A glutamate on a strand of the target, with hydrophobic side chains beside it and more acidic residues beyond, marked the site approached by a nanobody. The target was a thioester reductase (TE) domain-containing protein from Acidobacteriota, possibly just one domain of it.

Target: MADFTETIFLTGFPGFIAERLVERLATEEKQFFLLVQSQFVEKATDAIERIAAGTGTPLENFALIEGDITLPHLGISDEDLNDISGEITSVFHLAAVYDLAVDKETAFRVNLEGTRNVNDFCRKLPNLRRYNYISTCYVAGKRRLSK

Starting nanobody: QVQLVESGGGLVQAGDSLRLSCAASGRTSSLYAMAWFRQAPGKEREFVAAIRLSRGTTYYADSVRGRFTISKDNAKNTVNLRMNSLKSEDTAIYYCAATRLISSYSIPRPELYHYWGQGTQVTVSS

The two are predicted to dock like this:
């Protein structure tokens, strides 16, 4: 098995944008650690199977990590952090508003807290070379469909 | 990409012991954990035991703790379930499962497992 040239940690999976991005990035030489909330694990599993089949990328290149950006250490156990942290060379943080029924100020604060948690996580990665932030949220007083 | 084959099921008397084995083949190097689940007629599939493949940490359902032991044999890519002091309520189809999902918190959840064997019947009579 060839060594990976890049190991990508990605938040916001599964989801339309995240799945398209992973499809675009997938090669035999890239490994993916995809942060997934527990309620979406089944959907995420289906998604990586589709992506692997559609791109010809081995399924083993995609690993799902259970977690939540609103929690300290992204909800990942210390044991699991120790297993994955040294491998990560790139982070793609996809920030989104998940529940538009919640007032916009509260949703904005939750997304901001999540982004801070991801930034704190990134500071502890010894081999990180790239951090990419992608935002798709409403800004109070203005409507933006994609930003 | 991963095939799981169970063996060791059968018919035994209450109080007896059995050993189940699960052989994994294919692309096994990135598997995080292997587990045993069981399903009795008319019941939902339930967690029995699991082992983390790299660290060897074991997990047990309360109903089997102290009676069942899960272990791995790295040389043969197999996971074994030694079942002692069997009871009639242990009667079920036993399934081997494996996952690439990295989550020590959620090991007992069946929806987290990608790969499943065909199952082996264990029947405990008396």
């Amino acid at each position: 098995m060839a060594d990976f040239t890049e190991t990508i940690f990605l938040t916001g999976f599964p989801g339309f944008i995240a799945e398209r991005l992973v499809e675009r990035l997938a090669t035999e030489e890239k490994q993916f650690f995809l942060l997934v909330q527990s309620q979406f694990v089944e959907k995420a599993t289906d998604a990586i199977e589709r992506i692997a089949a559609g791109t010809g990328t081995p399924l083993e290149n995609f690993a799902l990590i259970e977690g939540d950006i609103t929690l300290p250490h992204l909800g990942i156990s210390d044991e699991d952090l120790n297993d994955i942290s040294g491998e990560i060379t790139s982070v793609f943080h996809l920030a989104a508003v998940y529940d538009l029924a919640v007032d916009k100020e509260t949703a904005f604060r939750v997304n901001l807290e999540g982004t801070r948690n991801v930034n704190d996580f990134c500071r502890k990665l010894p081999n990180l070379r790239r951090y990419n932030y992608i935002s798709t949220c409403y800004v109070a007083g203005k409507r933006r469909l994609s930003k | 990409q991963v095939q799981l084959v169970e063996s060791g099921g059968g018919l035994v008397q209450a109080g007896d012991s059995l050993r189940l084995s699960c052989a994994a083949s294919g692309r096994t190097s990135s598997l995080y954990a292997m587990a045993w689940f069981r399903q009795a007629p008319g019941k939902e599939r339930e967690f029995v035991a699991a082992i983390r493949l790299s660290r060897g940490t074991t997990y047990y359902a309360d109903s089997v703790r102290g009676r069942f032991t899960i272990s791995k044999d790295n040389a043969k890519n197999t996971v074994n379930l030694r079942m002692n002091s069997l009871k009639s309520e242990d009667t079920a189809i036993y399934y081997c499962a494996a996952t690439r999902l990295i989550s020590s918190y959620s090991i007992p959840r069946p929806e987290l497992y990608h790969y499943w064997g065909q199952g082996t019947q264990v029947t405990v009579s008396s």

All structures and binding outcomes here were predicted, and none was measured. Numbering runs sequentially along each chain.

That glutamate, Glu66, accepted hydrogen bonds from Ser103 and Ser106 in the binder's CDR3, while the backbone of neighbouring Ile102 paired with target Leu64 and Glu66. Mutations were made in the best design so far, called the template.

L101P/Y105L, both in CDR3, sent computed binding sharply down. Leu101 had rested against target Val41 and Leu64, and Tyr105 against Ser77. The variant had no reliable pose, though proline could plausibly have distorted the adjacent backbone pairing.

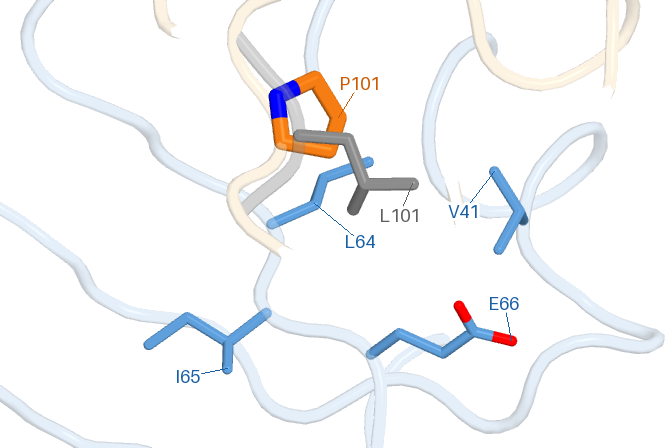
L101P laid onto the earlier pose near target Val41, Leu64, Ile65 and Glu66, with the old side chain gray, the new one orange and target residues blue. The close-ups each come from a single predicted structure, whose polar contacts are dashed; the text goes by what most predictions agree on, which may be fewer bonds.

With R55Y/R109H, the modelled interaction became much weaker. Arg55 in CDR2 had formed salt bridges with target Glu79 and Asp83, whereas Arg109 in CDR3 had no stable partner. Positive charge was removed against an acidic surface, but without a convincing pose the cause stayed uncertain.

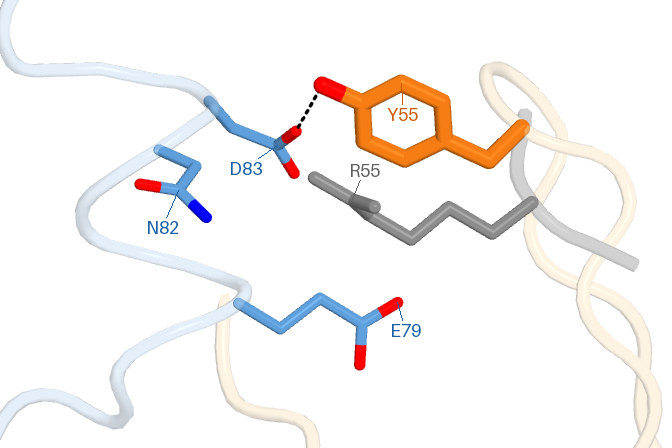
R55Y beside target Glu79, Asn82 and Asp83.

S30R/L101Q was predicted to bind far more weakly. Ser30 in CDR1 had only grazed target Glu60, and glutamine replaced the leucine facing Val41 and Leu64. A polar amide may suit that hydrophobic patch poorly, although the complex could not be modelled with confidence.

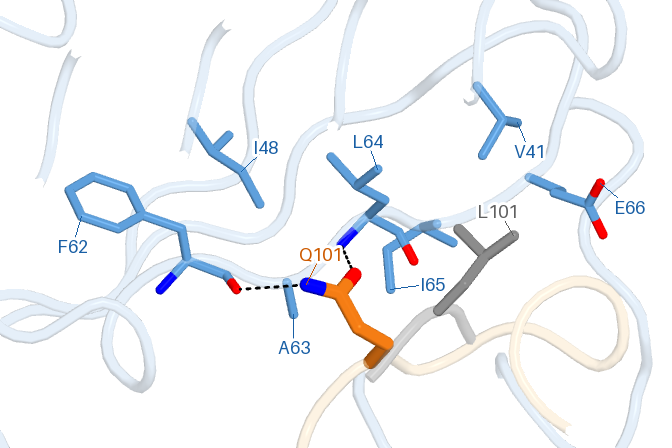
L101Q among target residues including Val41, Ile48, Leu64 and Ile65.

S104R/H114Y, in CDR3, was expected to reduce affinity greatly. Ser104 had hydrogen-bonded to target Ser77 and Asp80, and His114 had leaned on Thr45. Both replacements were bulkier and may have crowded the interface, but no dependable pose emerged to show it.

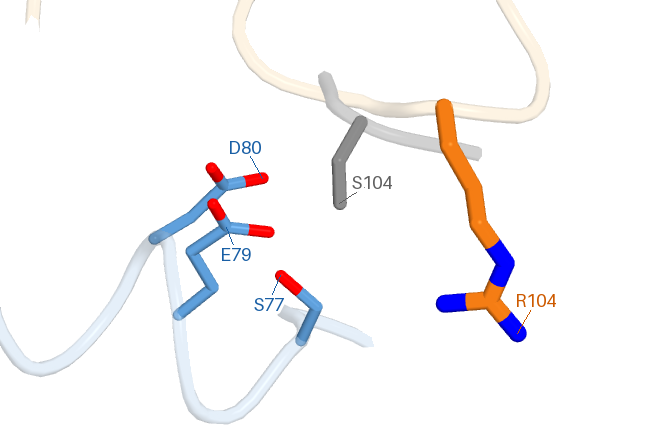
S104R laid onto the earlier pose near target Ser77, Glu79 and Asp80.

Computed binding went up with R52K/L112I, which became the template. In CDR2, Arg52 had bridged to target Glu79, Asp80 and Asp83, while lysine kept only Glu79. In CDR3, Ile112 merely brushed the Val41 that leucine had packed against. These thinner contacts did not explain the gain, and neither mutation was tested alone.

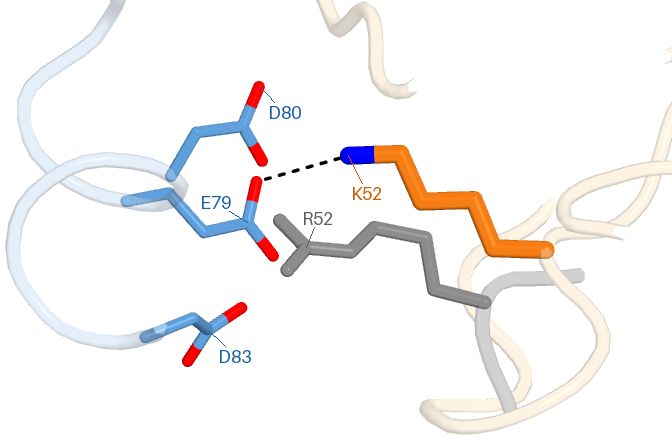
R52K facing target Glu79, Asp80 and Asp83.

H114T strengthened the modelled interaction and was carried forward. In the template, histidine had touched target Glu42 and Thr45 and hydrogen-bonded to Asp46; threonine sat against Val41 and Glu42. Binder Arg100 gained a salt bridge to Glu49, while Tyr32 lost its hydrogen bond to Asp80. The smaller side chain perhaps let CDR3 settle better against this helix.

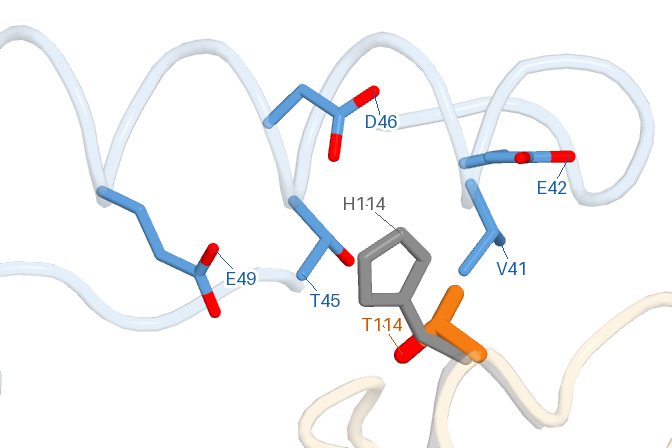
H114T beside target Val41, Glu42, Thr45, Asp46 and Glu49.

R55G left predicted affinity essentially unchanged, so the template stayed. Glycine gave up the arginine's salt bridges to target Glu79 and Asp83, suggesting that these contributed little overall, as is common for solvent-exposed ion pairs.

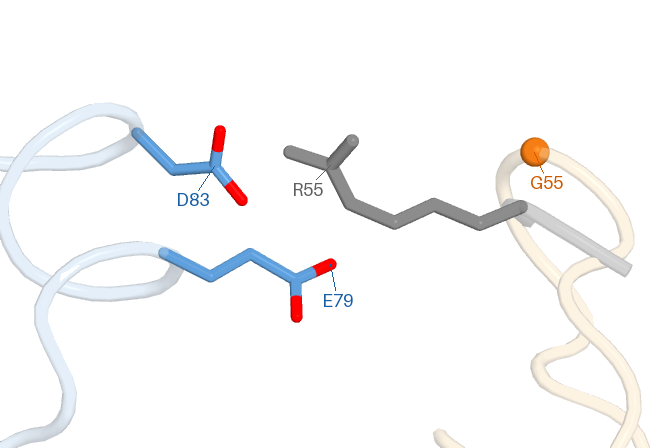
R55G near target Glu79 and Asp83.

For Y32L/S104E, computed binding fell steeply. Position 32 in CDR1 exchanged a marginal contact with target Asp80 for one with Leu64. Glu104 still touched Ser77 but lost the serine's hydrogen bond and brought negative charge close to Glu79, which also lost its bridge to binder Lys52. Repulsion was a likely contributor.

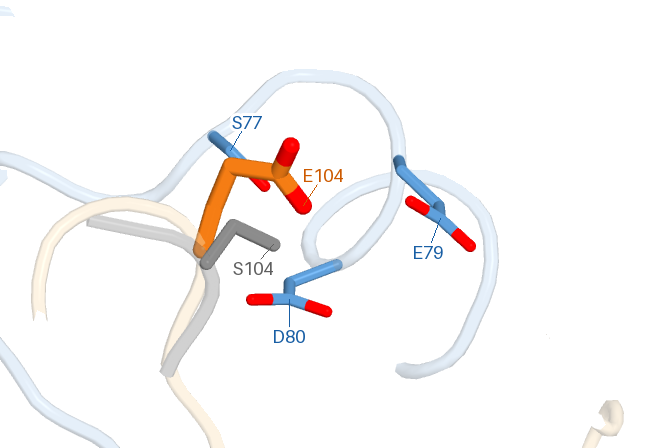
S104E near target Ser77, Glu79 and Asp80.

The CDR3 pair Y105S/Y115H was predicted to bind more weakly. Ser105 gave up the tyrosine's packing on target Ser77. Tyr115 had lain against Thr45 and hydrogen-bonded to Glu49, both of which the shorter histidine scarcely reached. A new salt bridge from binder Arg109 to Glu66 apparently did not compensate.

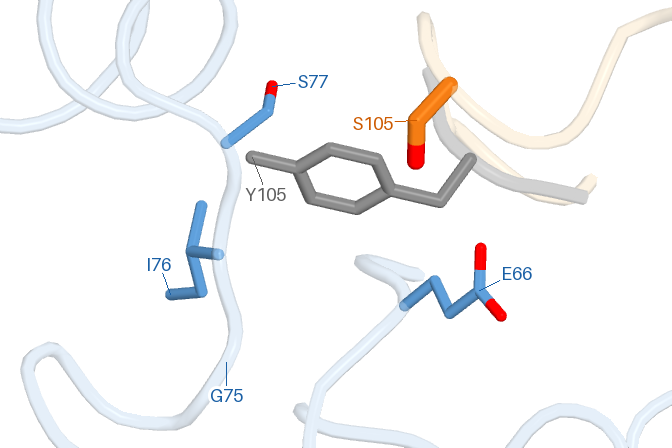
Y105S near target Glu66, Gly75, Ile76 and Ser77.

S106Y alone made the modelled interaction far weaker. The serine's hydrogen bond to target Glu66 gave way to simple packing, and binder Arg55 lost its hold on Glu79. A small hydroxyl seemed to fit this carboxylate where a bulky ring could not.

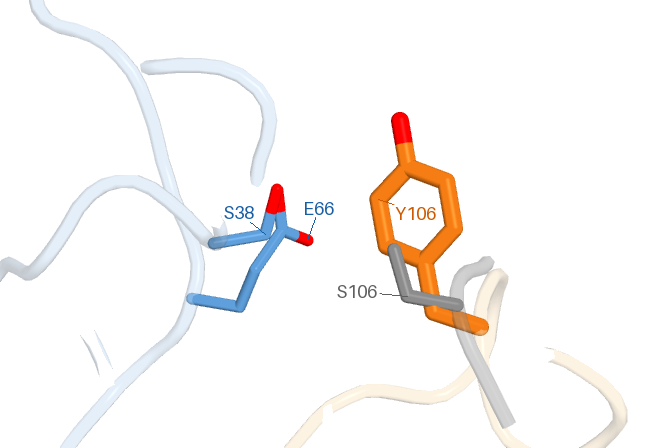
S106Y beside target Ser38 and Glu66.

Y32L/Y105S was expected to reduce affinity. Leu32 made no lasting contact, and Ser105 only skimmed target Glu66 and Ser77. Binder Lys52 gained a bridge to Asp80, but Ser104 lost its hydrogen bond to Ser77. Either mutation could have been responsible.

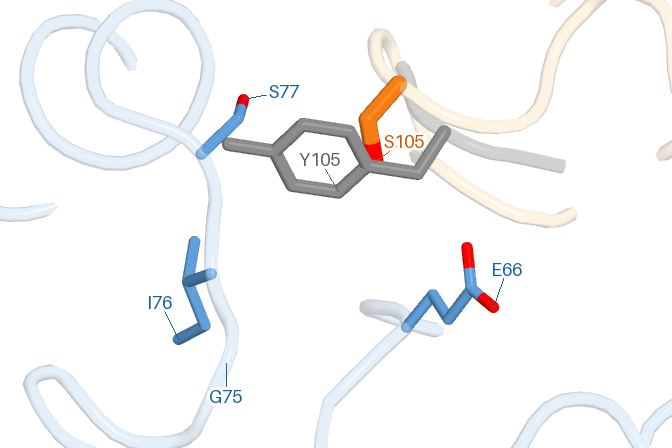
Y105S with target Glu66, Gly75, Ile76 and Ser77.

L101Y/Y115T drove computed binding far down. Tyr101 kept the leucine's contacts, which in this template included target Ile65 and Glu66, and added hydrogen bonds to the backbone of Val36 and Ser38. Thr115, however, lost Thr45 and Glu49, and the binder's Arg100 and Arg55 salt bridges broke. The larger ring may have displaced the loop, or the loss of Tyr115 may have dominated.

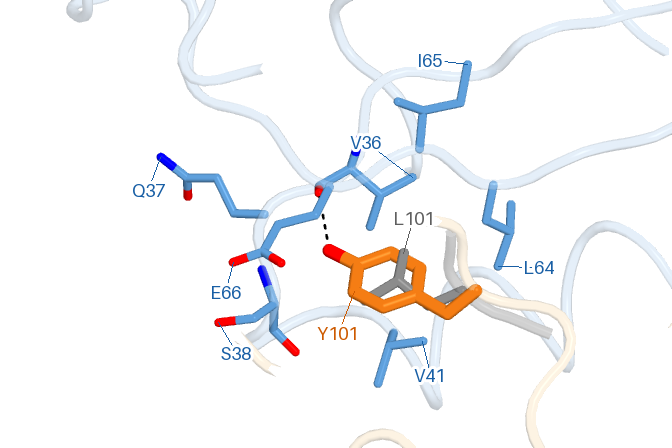
L101Y among target residues including Val36, Ser38, Val41 and Leu64.

Predicted affinity dropped heavily with T99L/T114I in CDR3. Leu99 lost the threonine's faint contact with target Val41, and position 114 shifted from Val41 and Glu42 to Thr45. Binder Arg100 lost Glu49 while Tyr32 regained Asp80, reversing the changes seen with H114T and suggesting that the added bulk had unseated the loop.

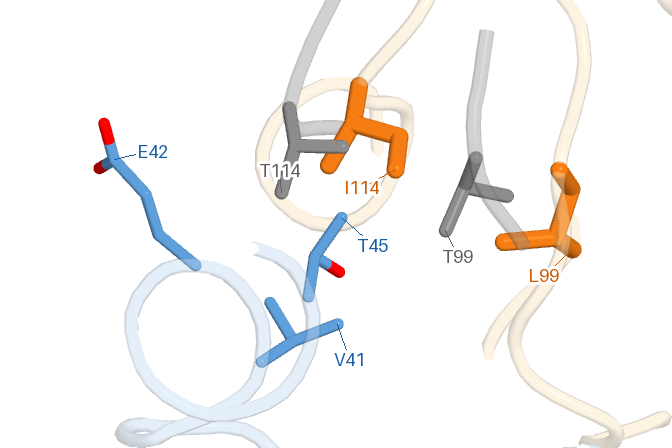
T114I and T99L near target Val41, Glu42 and Thr45.

R55G/Y105S was predicted to bind more tightly and became the template. Gly55 again abandoned target Glu79 and Asp83, and Ser105 hardly touched Ser77. Binder Ser104 traded its Ser77 hydrogen bond for packing on Glu79 and a backbone hydrogen bond to Asp80, and Arg109 bridged to Glu66. Since R55G alone had been neutral, Ser105 appeared to help in this setting, perhaps by letting the loop reseat, though similar new contacts had not rescued Y105S/Y115H.

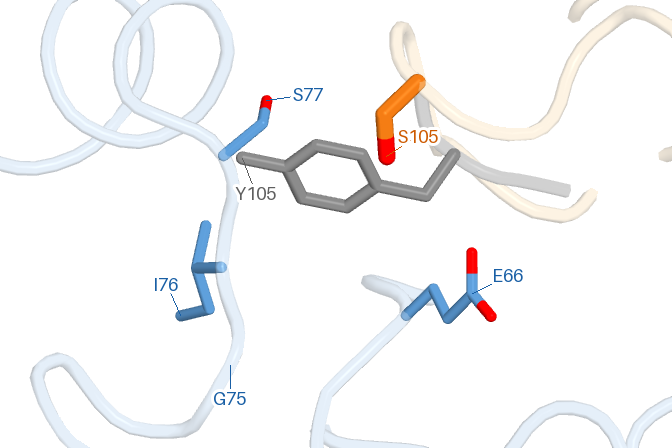
Y105S alongside target Glu66, Gly75, Ile76 and Ser77.

L101V weakened the modelled interaction. Valine kept target Val41, Leu64 and Glu66 but no longer reached Ile65, and binder Arg109 lost a hydrogen bond to Ser38. The shorter side chain probably filled the patch less completely.

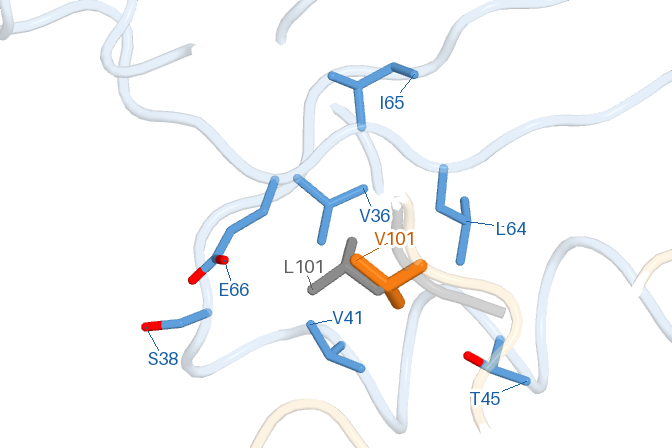
L101V among target residues including Ser38, Val41, Leu64 and Ile65.

The best design therefore carried R52K/R55G/Y105S/L112I/H114T. It had a confidently modelled interface and was predicted to bind far more tightly than the starting nanobody.

Final nanobody: QVQLVESGGGLVQAGDSLRLSCAASGRTSSLYAMAWFRQAPGKEREFVAAIKLSGGTTYYADSVRGRFTISKDNAKNTVNLRMNSLKSEDTAIYYCAATRLISSSSIPRPEIYTYWGQGTQVTVSS

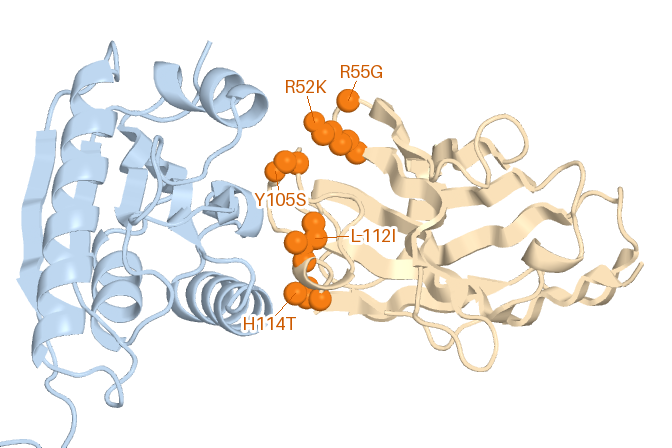
The final complex, with the target pale blue, the binder pale orange and the side chains that differ from the start as orange spheres.

Against this target, the predictions favored a CDR3 that paired the Ile102 backbone with the target strand and laid Leu101 across Val41, Leu64 and Ile65. Every variant replacing that leucine fared worse, although only valine was tested alone. Target Glu66 was best served by small hydroxyls at binder positions 103 and 106, with Arg109 supplying a countercharge. Along the target helix, the preferred arrangement put compact Thr114 against Val41 and Glu42, with Tyr115 and Arg100 reaching Thr45 and Glu49. Near target Glu79 and Asp80, it used Ser104 and Lys52, while Arg55 was dispensable and Ser105 helped only alongside Gly55.

The models argued against bulk at binder position 106 and, less directly because the mutations came in pairs, against large or acidic residues at 104, added bulk around 99 and 114, and shortening Tyr115. A close fit of CDR3 appeared to matter more than extra salt bridges from CDR2.